Client: My minibinder covers a mostly helical surface on a sigma-70 region 4 domain-containing protein from an unclassified Sphingomonas. What is that surface like?

The target sequence: MCNKISDTEALERIAAALESMPDWPRAVFVRHRFDDADYSTIAAELRISVKLVERHFATAMLHLHRAVFEDDQP

The starting binder: MSLREELKEKAKRLAEENPGVSPLDAFIVFMYRDKAWVDRFMKMLGSPGEQLKYAKELLELMDKLAEKFPDVEEIKEILEEKVKELEEILA

Consultant: It mixes nonpolar residues, including Leu11, Phe34, Met61, Leu62 and Phe69, with charged ones such as Glu12, Arg33 and Glu54. Every structure and outcome here comes from prediction, with no affinity measured. Each mutant is compared with the reference, the best design up to that point.

Client: What does F27K do, in the binder's second helix?

Consultant: It is predicted to impair binding. The binder's Phe27 rests against the target's Phe34, and with lysine there the model cannot place the binder reliably. A charge is probably a poor substitute for a ring in these nonpolar surroundings.

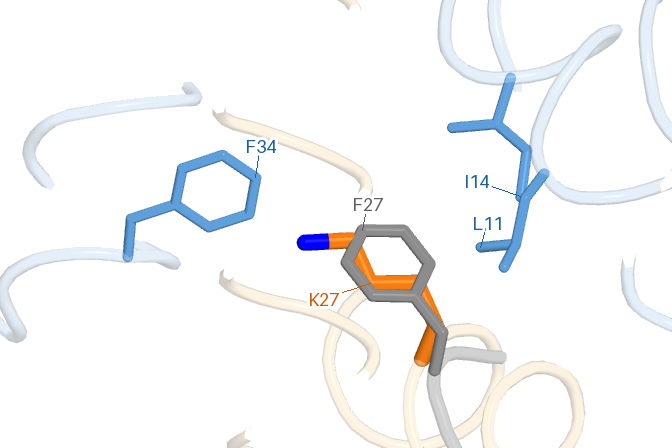
F27K beside target Leu11, Ile14 and Phe34, with the old side chain gray, the new one orange and target residues blue. Each close-up shows one of several predicted models, with close polar atoms joined by dashes; a bond that most other predictions lack is treated as absent in the text.

Client: And F41V, in the third helix?

Consultant: It ranks about level with the reference. Phe41 lies against the target's Met61 and Leu62, whereas valine meets Ala58. The site seems to tolerate a smaller nonpolar residue, but the reference keeps phenylalanine.

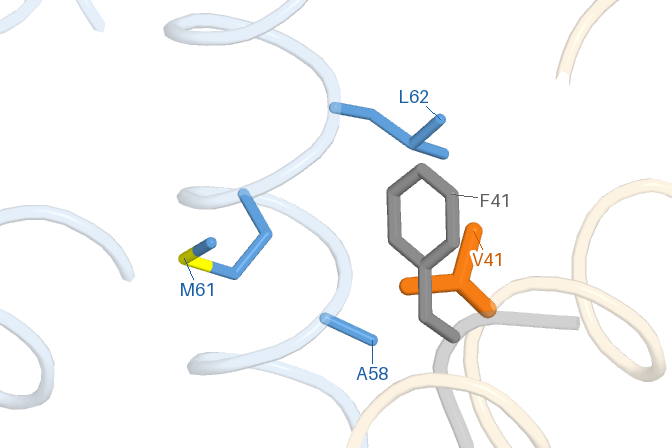
F41V with target Ala58, Met61 and Leu62.

Client: What about L24I together with L61A?

Consultant: That mutant ranks lower. Ile24 keeps leucine's contacts with the target's Asp7, Ala10 and Leu11, and Ala61, in the fourth helix, still reaches the target's Phe69. Altered branching or lost bulk could loosen the fit, but the contacts don't single out either.

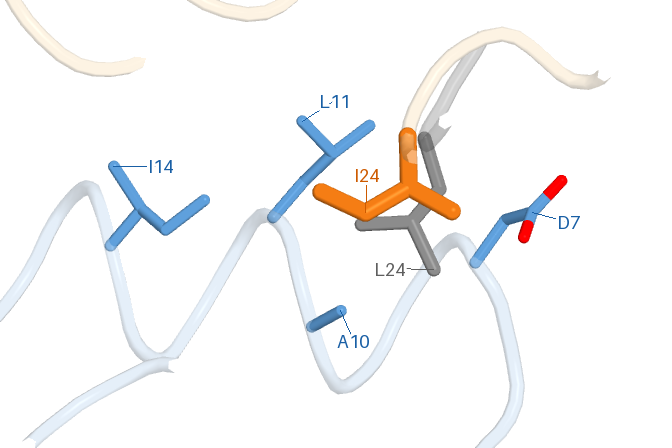
L24I with target Asp7, Ala10, Leu11 and Ile14.

Client: Suppose we combine K8R and L61G.

Consultant: The pair is predicted to destabilize the complex. In the first helix, Arg8 preserves lysine's salt bridge to the target's Glu12 but not its packing, while Gly61 lets go of the target's Phe69. Both mutants that shrink the binder's Leu61 fare worse, suggesting its bulk matters, though each has another mutation.

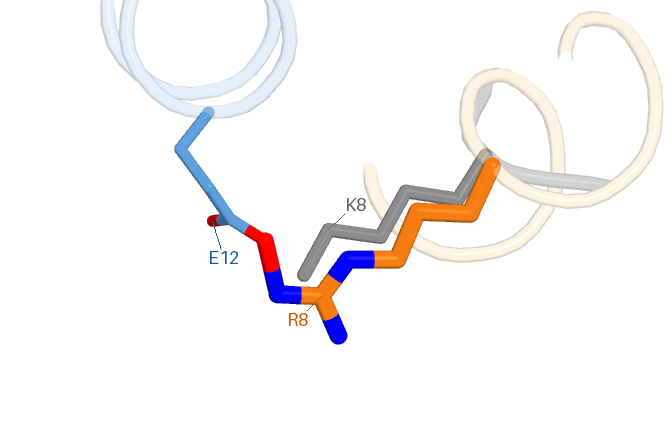
K8R with target Glu12.

Client: How does I28V fare?

Consultant: Predicted binding is essentially unchanged. Neither isoleucine nor valine at this second-helix position touches the target consistently, so removing a methyl group probably costs little. Ile28 stays.

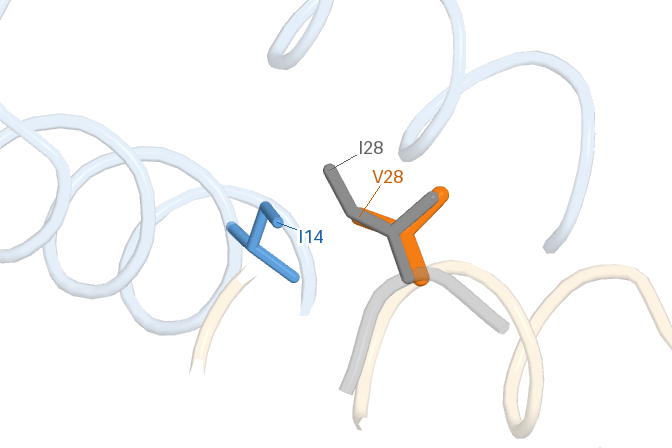
I28V near target Ile14.

Client: What happens with L3I and A11G, both in the first helix?

Consultant: This mutant is much less likely to bind, by the model, which finds no dependable placement for it. The binder's Leu3 normally nestles among the target's Leu18, Arg26, Val30 and Phe34, and its Ala11 meets the target's Leu11. Isoleucine could fit that pocket badly, or glycine could weaken the helix, or both.

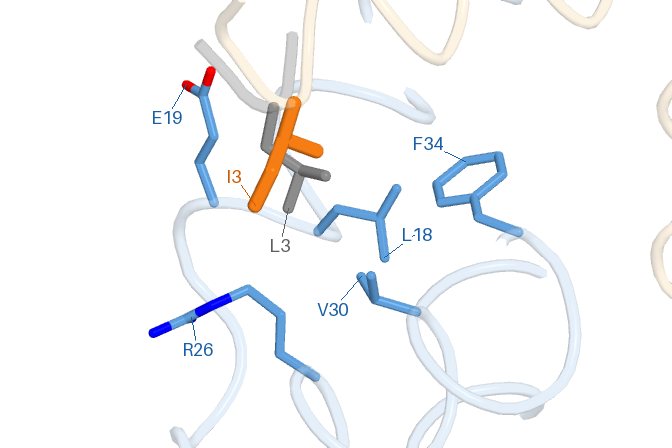
L3I with target Leu18, Glu19, Arg26, Val30 and Phe34.

Client: And A36K, in the loop before the third helix?

Consultant: It is predicted to stabilize the complex greatly and becomes the reference. Ala36 has no lasting target contact, while the longer lysine brushes the target's His32 and Tyr39. Elsewhere, the binder's Phe27 gains the target's Leu11. The mutation acts alone, yet such modest contacts don't explain so large a gain.

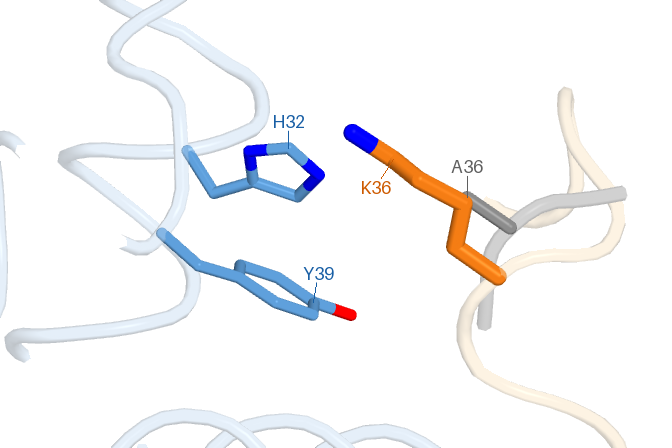
A36K with target His32 and Tyr39.

Client: On that background, what about L24V, F30W and W37F?

Consultant: The mutant is predicted to bind more weakly. Each position keeps its target partners: Asp7, Ala10 and Leu11 for Val24, Arg33 and Phe34 for Trp30, and Phe57 and Met61 for Phe37. However, the binder's Asp34 loses its salt bridge to the target's Arg33. Resizing these side chains may disturb the fit nearby, with no single one identifiably responsible.

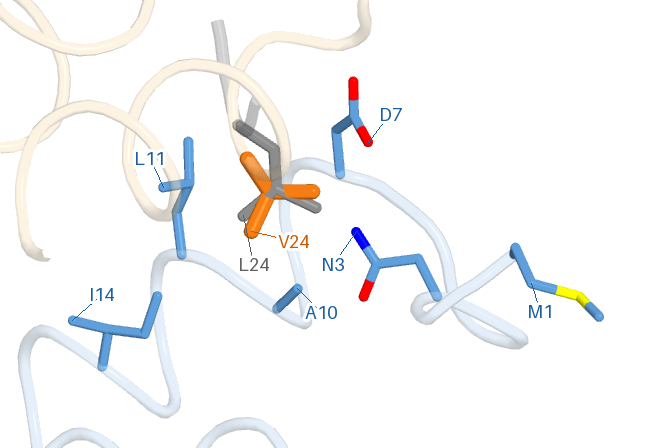
L24V with target residues including Asp7, Ala10, Leu11 and Ile14.

Client: Does E57Q, in the fourth helix, change anything?

Consultant: Its rank barely moves. Like glutamate, glutamine hydrogen-bonds to the target's His65 and lies against Phe69, so the negative charge appears dispensable. The reference stays as it is.

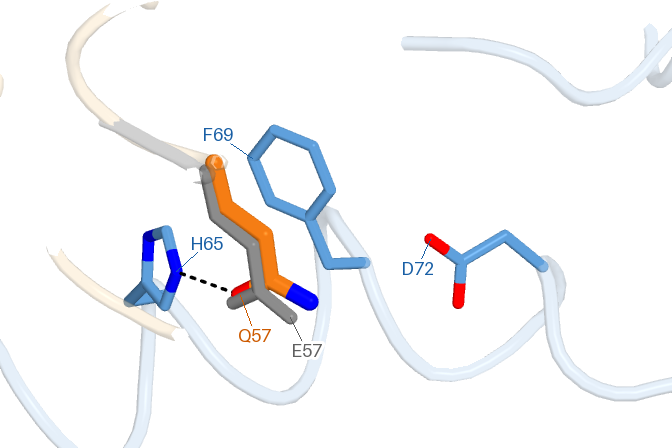
E57Q with target His65, Phe69 and Asp72.

Client: What do K8F and M44L do together?

Consultant: They are predicted to improve binding, and both enter the reference. Phe8 gives up the salt bridge to the target's Glu12 but spreads across Thr8, Leu11 and Glu12. In the third helix, Leu44 retains methionine's contacts with the target's Ala58 and Thr59. Broader nonpolar coverage or leucine's lower flexibility might help; their contributions can't be separated.

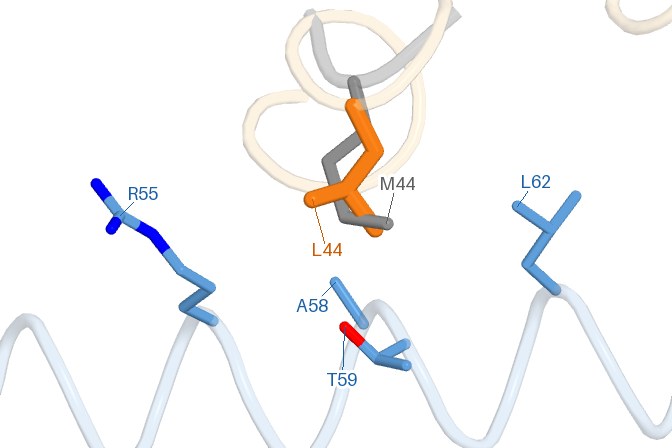
M44L with target Arg55, Ala58, Thr59 and Leu62.

Client: How about S22N, W37L and R40D?

Consultant: They are predicted to destabilize the complex. Loop residue Ser22 grazes the target's Asp7, whereas asparagine hydrogen-bonds to the backbone of its Ile5. Leu37 keeps the target's Phe57 but trades Met61 for Arg33, and Asp40 loses arginine's packing on Arg55 and Ala58. The whole binder shifts, pulling its Leu3 off the target's Leu18 and Val30, so the cost may be spread across the interface.

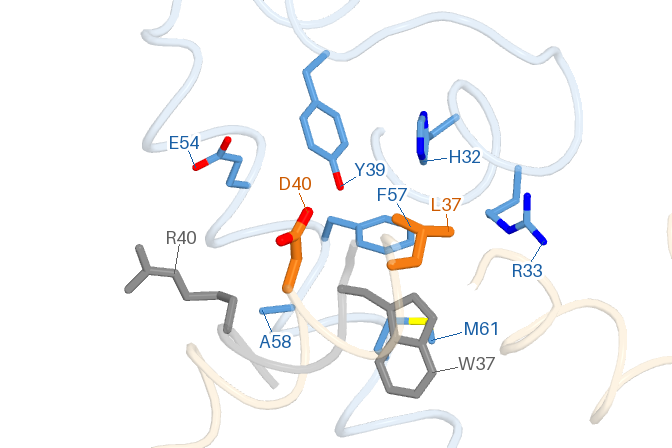
W37L and R40D with target residues including Arg33, Glu54, Phe57, Ala58 and Met61.

Client: What comes of Y54H, E57Q and E73K?

Consultant: This mutant is predicted to bind more tightly and becomes the reference. Tyr54, in the fourth helix, packs against the target's Leu62 and His65 and hydrogen-bonds to Arg66; histidine instead hydrogen-bonds to His65. Gln57 keeps the target's Phe69 but drops the bond to His65. Position 73, in the fifth helix, stays clear of the target. Since E57Q alone is neutral on an earlier reference, the gain may involve the other mutations or the combination.

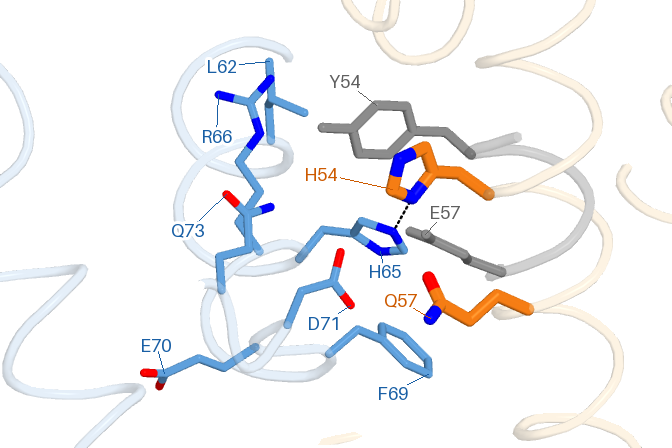
E57Q and Y54H with target residues including Leu62, His65, Arg66 and Phe69.

Client: And F30S with R40M and L45M?

Consultant: That ranks far lower. Ser30 makes a backbone hydrogen bond to the target's Arg33 but loses the ring's packing on Arg33 and Phe34. Met40 still meets the target's Arg55 and Ala58, without arginine's salt bridge to Glu54, and Met45 adds His65 to leucine's contact with Leu62. Losing the ring is a plausible cause, though it isn't isolated.

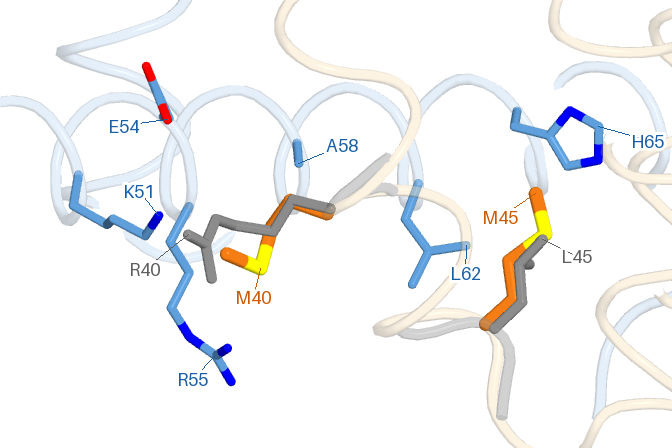
R40M and L45M with target Lys51, Glu54, Arg55, Ala58, Leu62 and His65.

Client: What about A11L by itself?

Consultant: It is predicted to impair binding severely. Alanine sits against the target's Leu11, yet the larger leucine only skims it, and the binder's Leu7 loses the target's Ile14 and Ala15. I infer that the extra bulk pushes the first helix out of its close fit.

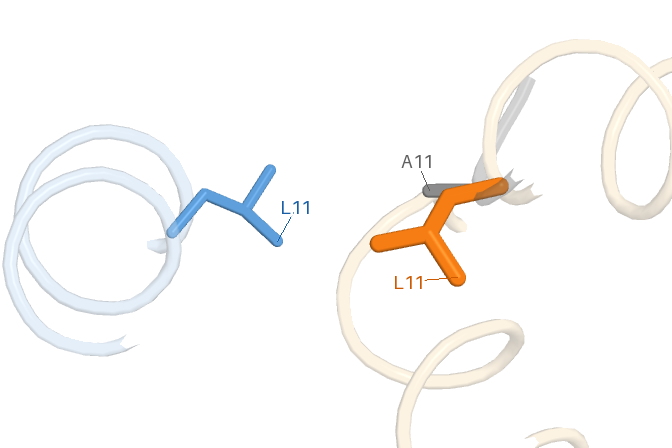
A11L with target Leu11.

Client: How do R40L, L45Q and Q57H fare?

Consultant: By the model, this mutant is far less likely to bind. Leu40 packs against the target's Glu54, Arg55 and Ala58 but cannot form the salt bridge. Gln45 only grazes the target's Leu62 and Arg66, while His57 keeps Phe69 and gains a hydrogen bond to Asp71. A polar residue may poorly replace the binder's Leu45 against Leu62, but the other mutations could contribute.

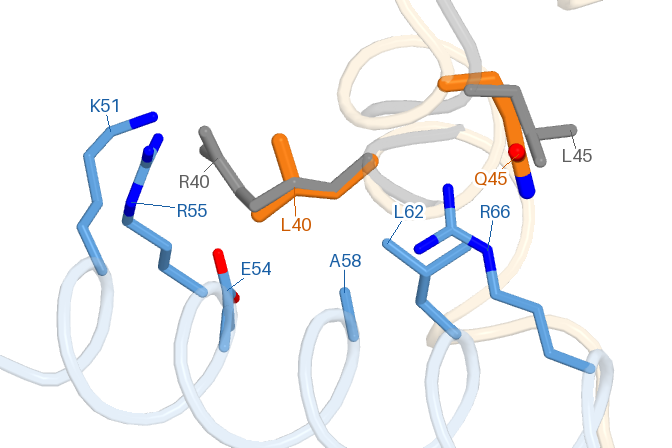
R40L and L45Q with target Lys51, Glu54, Arg55, Ala58, Leu62 and Arg66.

Client: And Y32I, at the end of the second helix?

Consultant: It is predicted to bind much more weakly. Tyr32 lies against the target's Met61 and His65 and hydrogen-bonds to the latter, whereas isoleucine makes only glancing contact with Arg33 and Met61. The site appears to need tyrosine's reach, its hydroxyl or both.

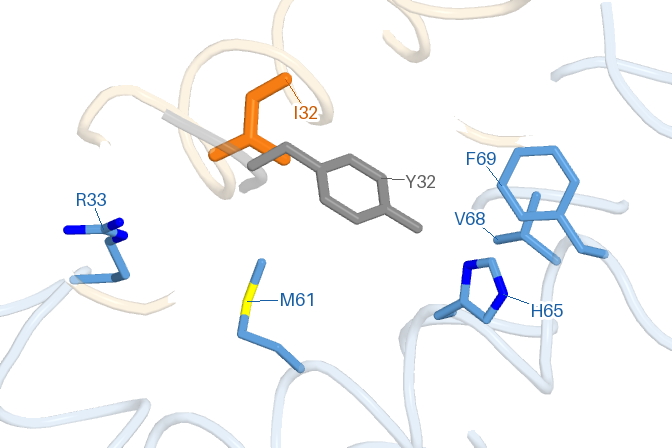
Y32I with target Arg33, Met61, His65, Val68 and Phe69.

Client: What does R40D do alongside D63E?

Consultant: The pair ranks about the same as the reference and isn't kept. Asp40 loses arginine's packing and sits near the target's like-charged Glu54, while position 63, in the fourth helix, stays off the target either way. Arginine's salt bridge to Glu54 may be offset by repulsion from the target's Lys51 and Arg55. That also cautions against blaming the earlier losses on replacing Arg40.

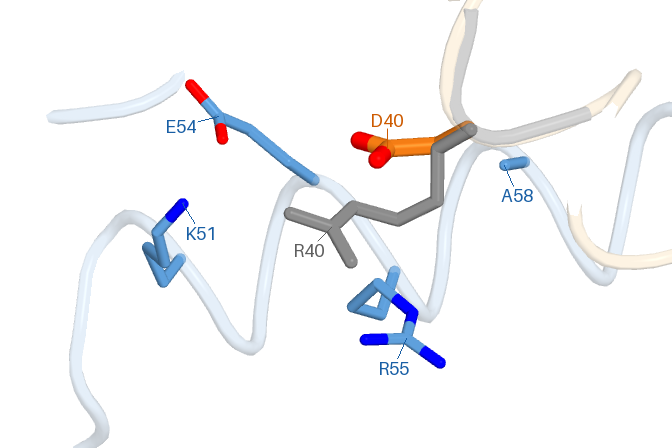
R40D with target Lys51, Glu54, Arg55 and Ala58.

Client: What about E6R, L24T and F27K?

Consultant: Together they are predicted to destabilize the complex sharply. In the first helix, Arg6 turns repulsion from the target's Asp35 into a salt bridge and also meets Phe34. But Thr24, though hydrogen-bonded to the target's Asp7, loses Ala10 and Leu11, and Lys27 exchanges Leu11 and Phe34 for Ile14 and Val68. Lost nonpolar packing probably outweighs the new polar bonds, consistent with F27K on its own.

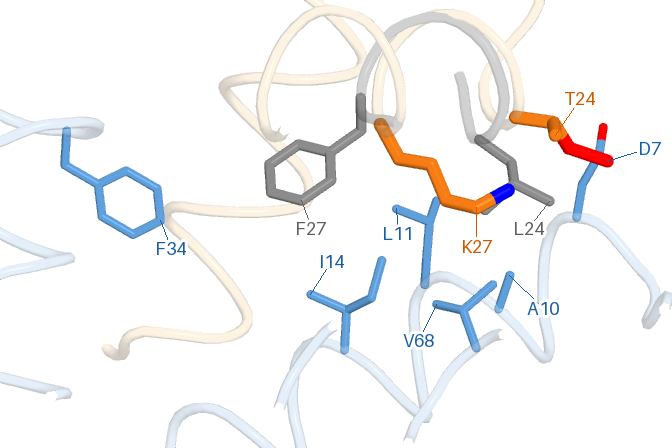
L24T and F27K with target Asp7, Ala10, Leu11, Ile14, Phe34 and Val68.

Client: Which design ranks highest overall?

Consultant: The one carrying K8F, A36K, M44L, Y54H, E57Q and E73K. It ranks far above the start, with a confidently predicted interface.

Its sequence: MSLREELFEKAKRLAEENPGVSPLDAFIVFMYRDKKWVDRFMKLLGSPGEQLKHAKQLLELMDKLAEKFPDVKEIKEILEEKVKELEEILA

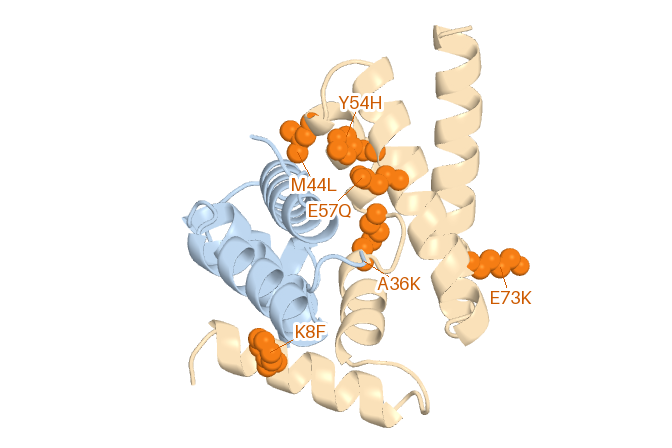
The whole final complex, with the target pale blue, the binder pale orange and side chains that differ from the start as orange spheres.

Client: So what does this target want from a binder?

Consultant: The predictions favor nonpolar coverage around the target's Leu11 and Phe34. The binder supplies it with Leu3, Leu7, Phe8, Leu24, Phe27 and Phe30, plus a small alanine at position 11. Along the target's helix from Phe57 to Phe69, they favor tyrosine at binder position 32, reaching His65, supported by nonpolar Met31, Trp37, Leu44, Leu45 and Leu61 and by the hydrogen bond from His54. Lysine at binder position 36, beside the target's Tyr39, gives the clearest single predicted gain.

The support is firmest for binder positions 11, 27, 32 and 36, each changed alone; the other preferences rest on combined mutations or contacts. Positions 28 and 41 tolerate valine, and the charges at 40 and 57 look negotiable. The predictions argue against bulk at binder position 11, lysine at 27 and a short branched residue at 32, and more tentatively against shrinking Leu61 or putting polar side chains at 24, 30 and 45.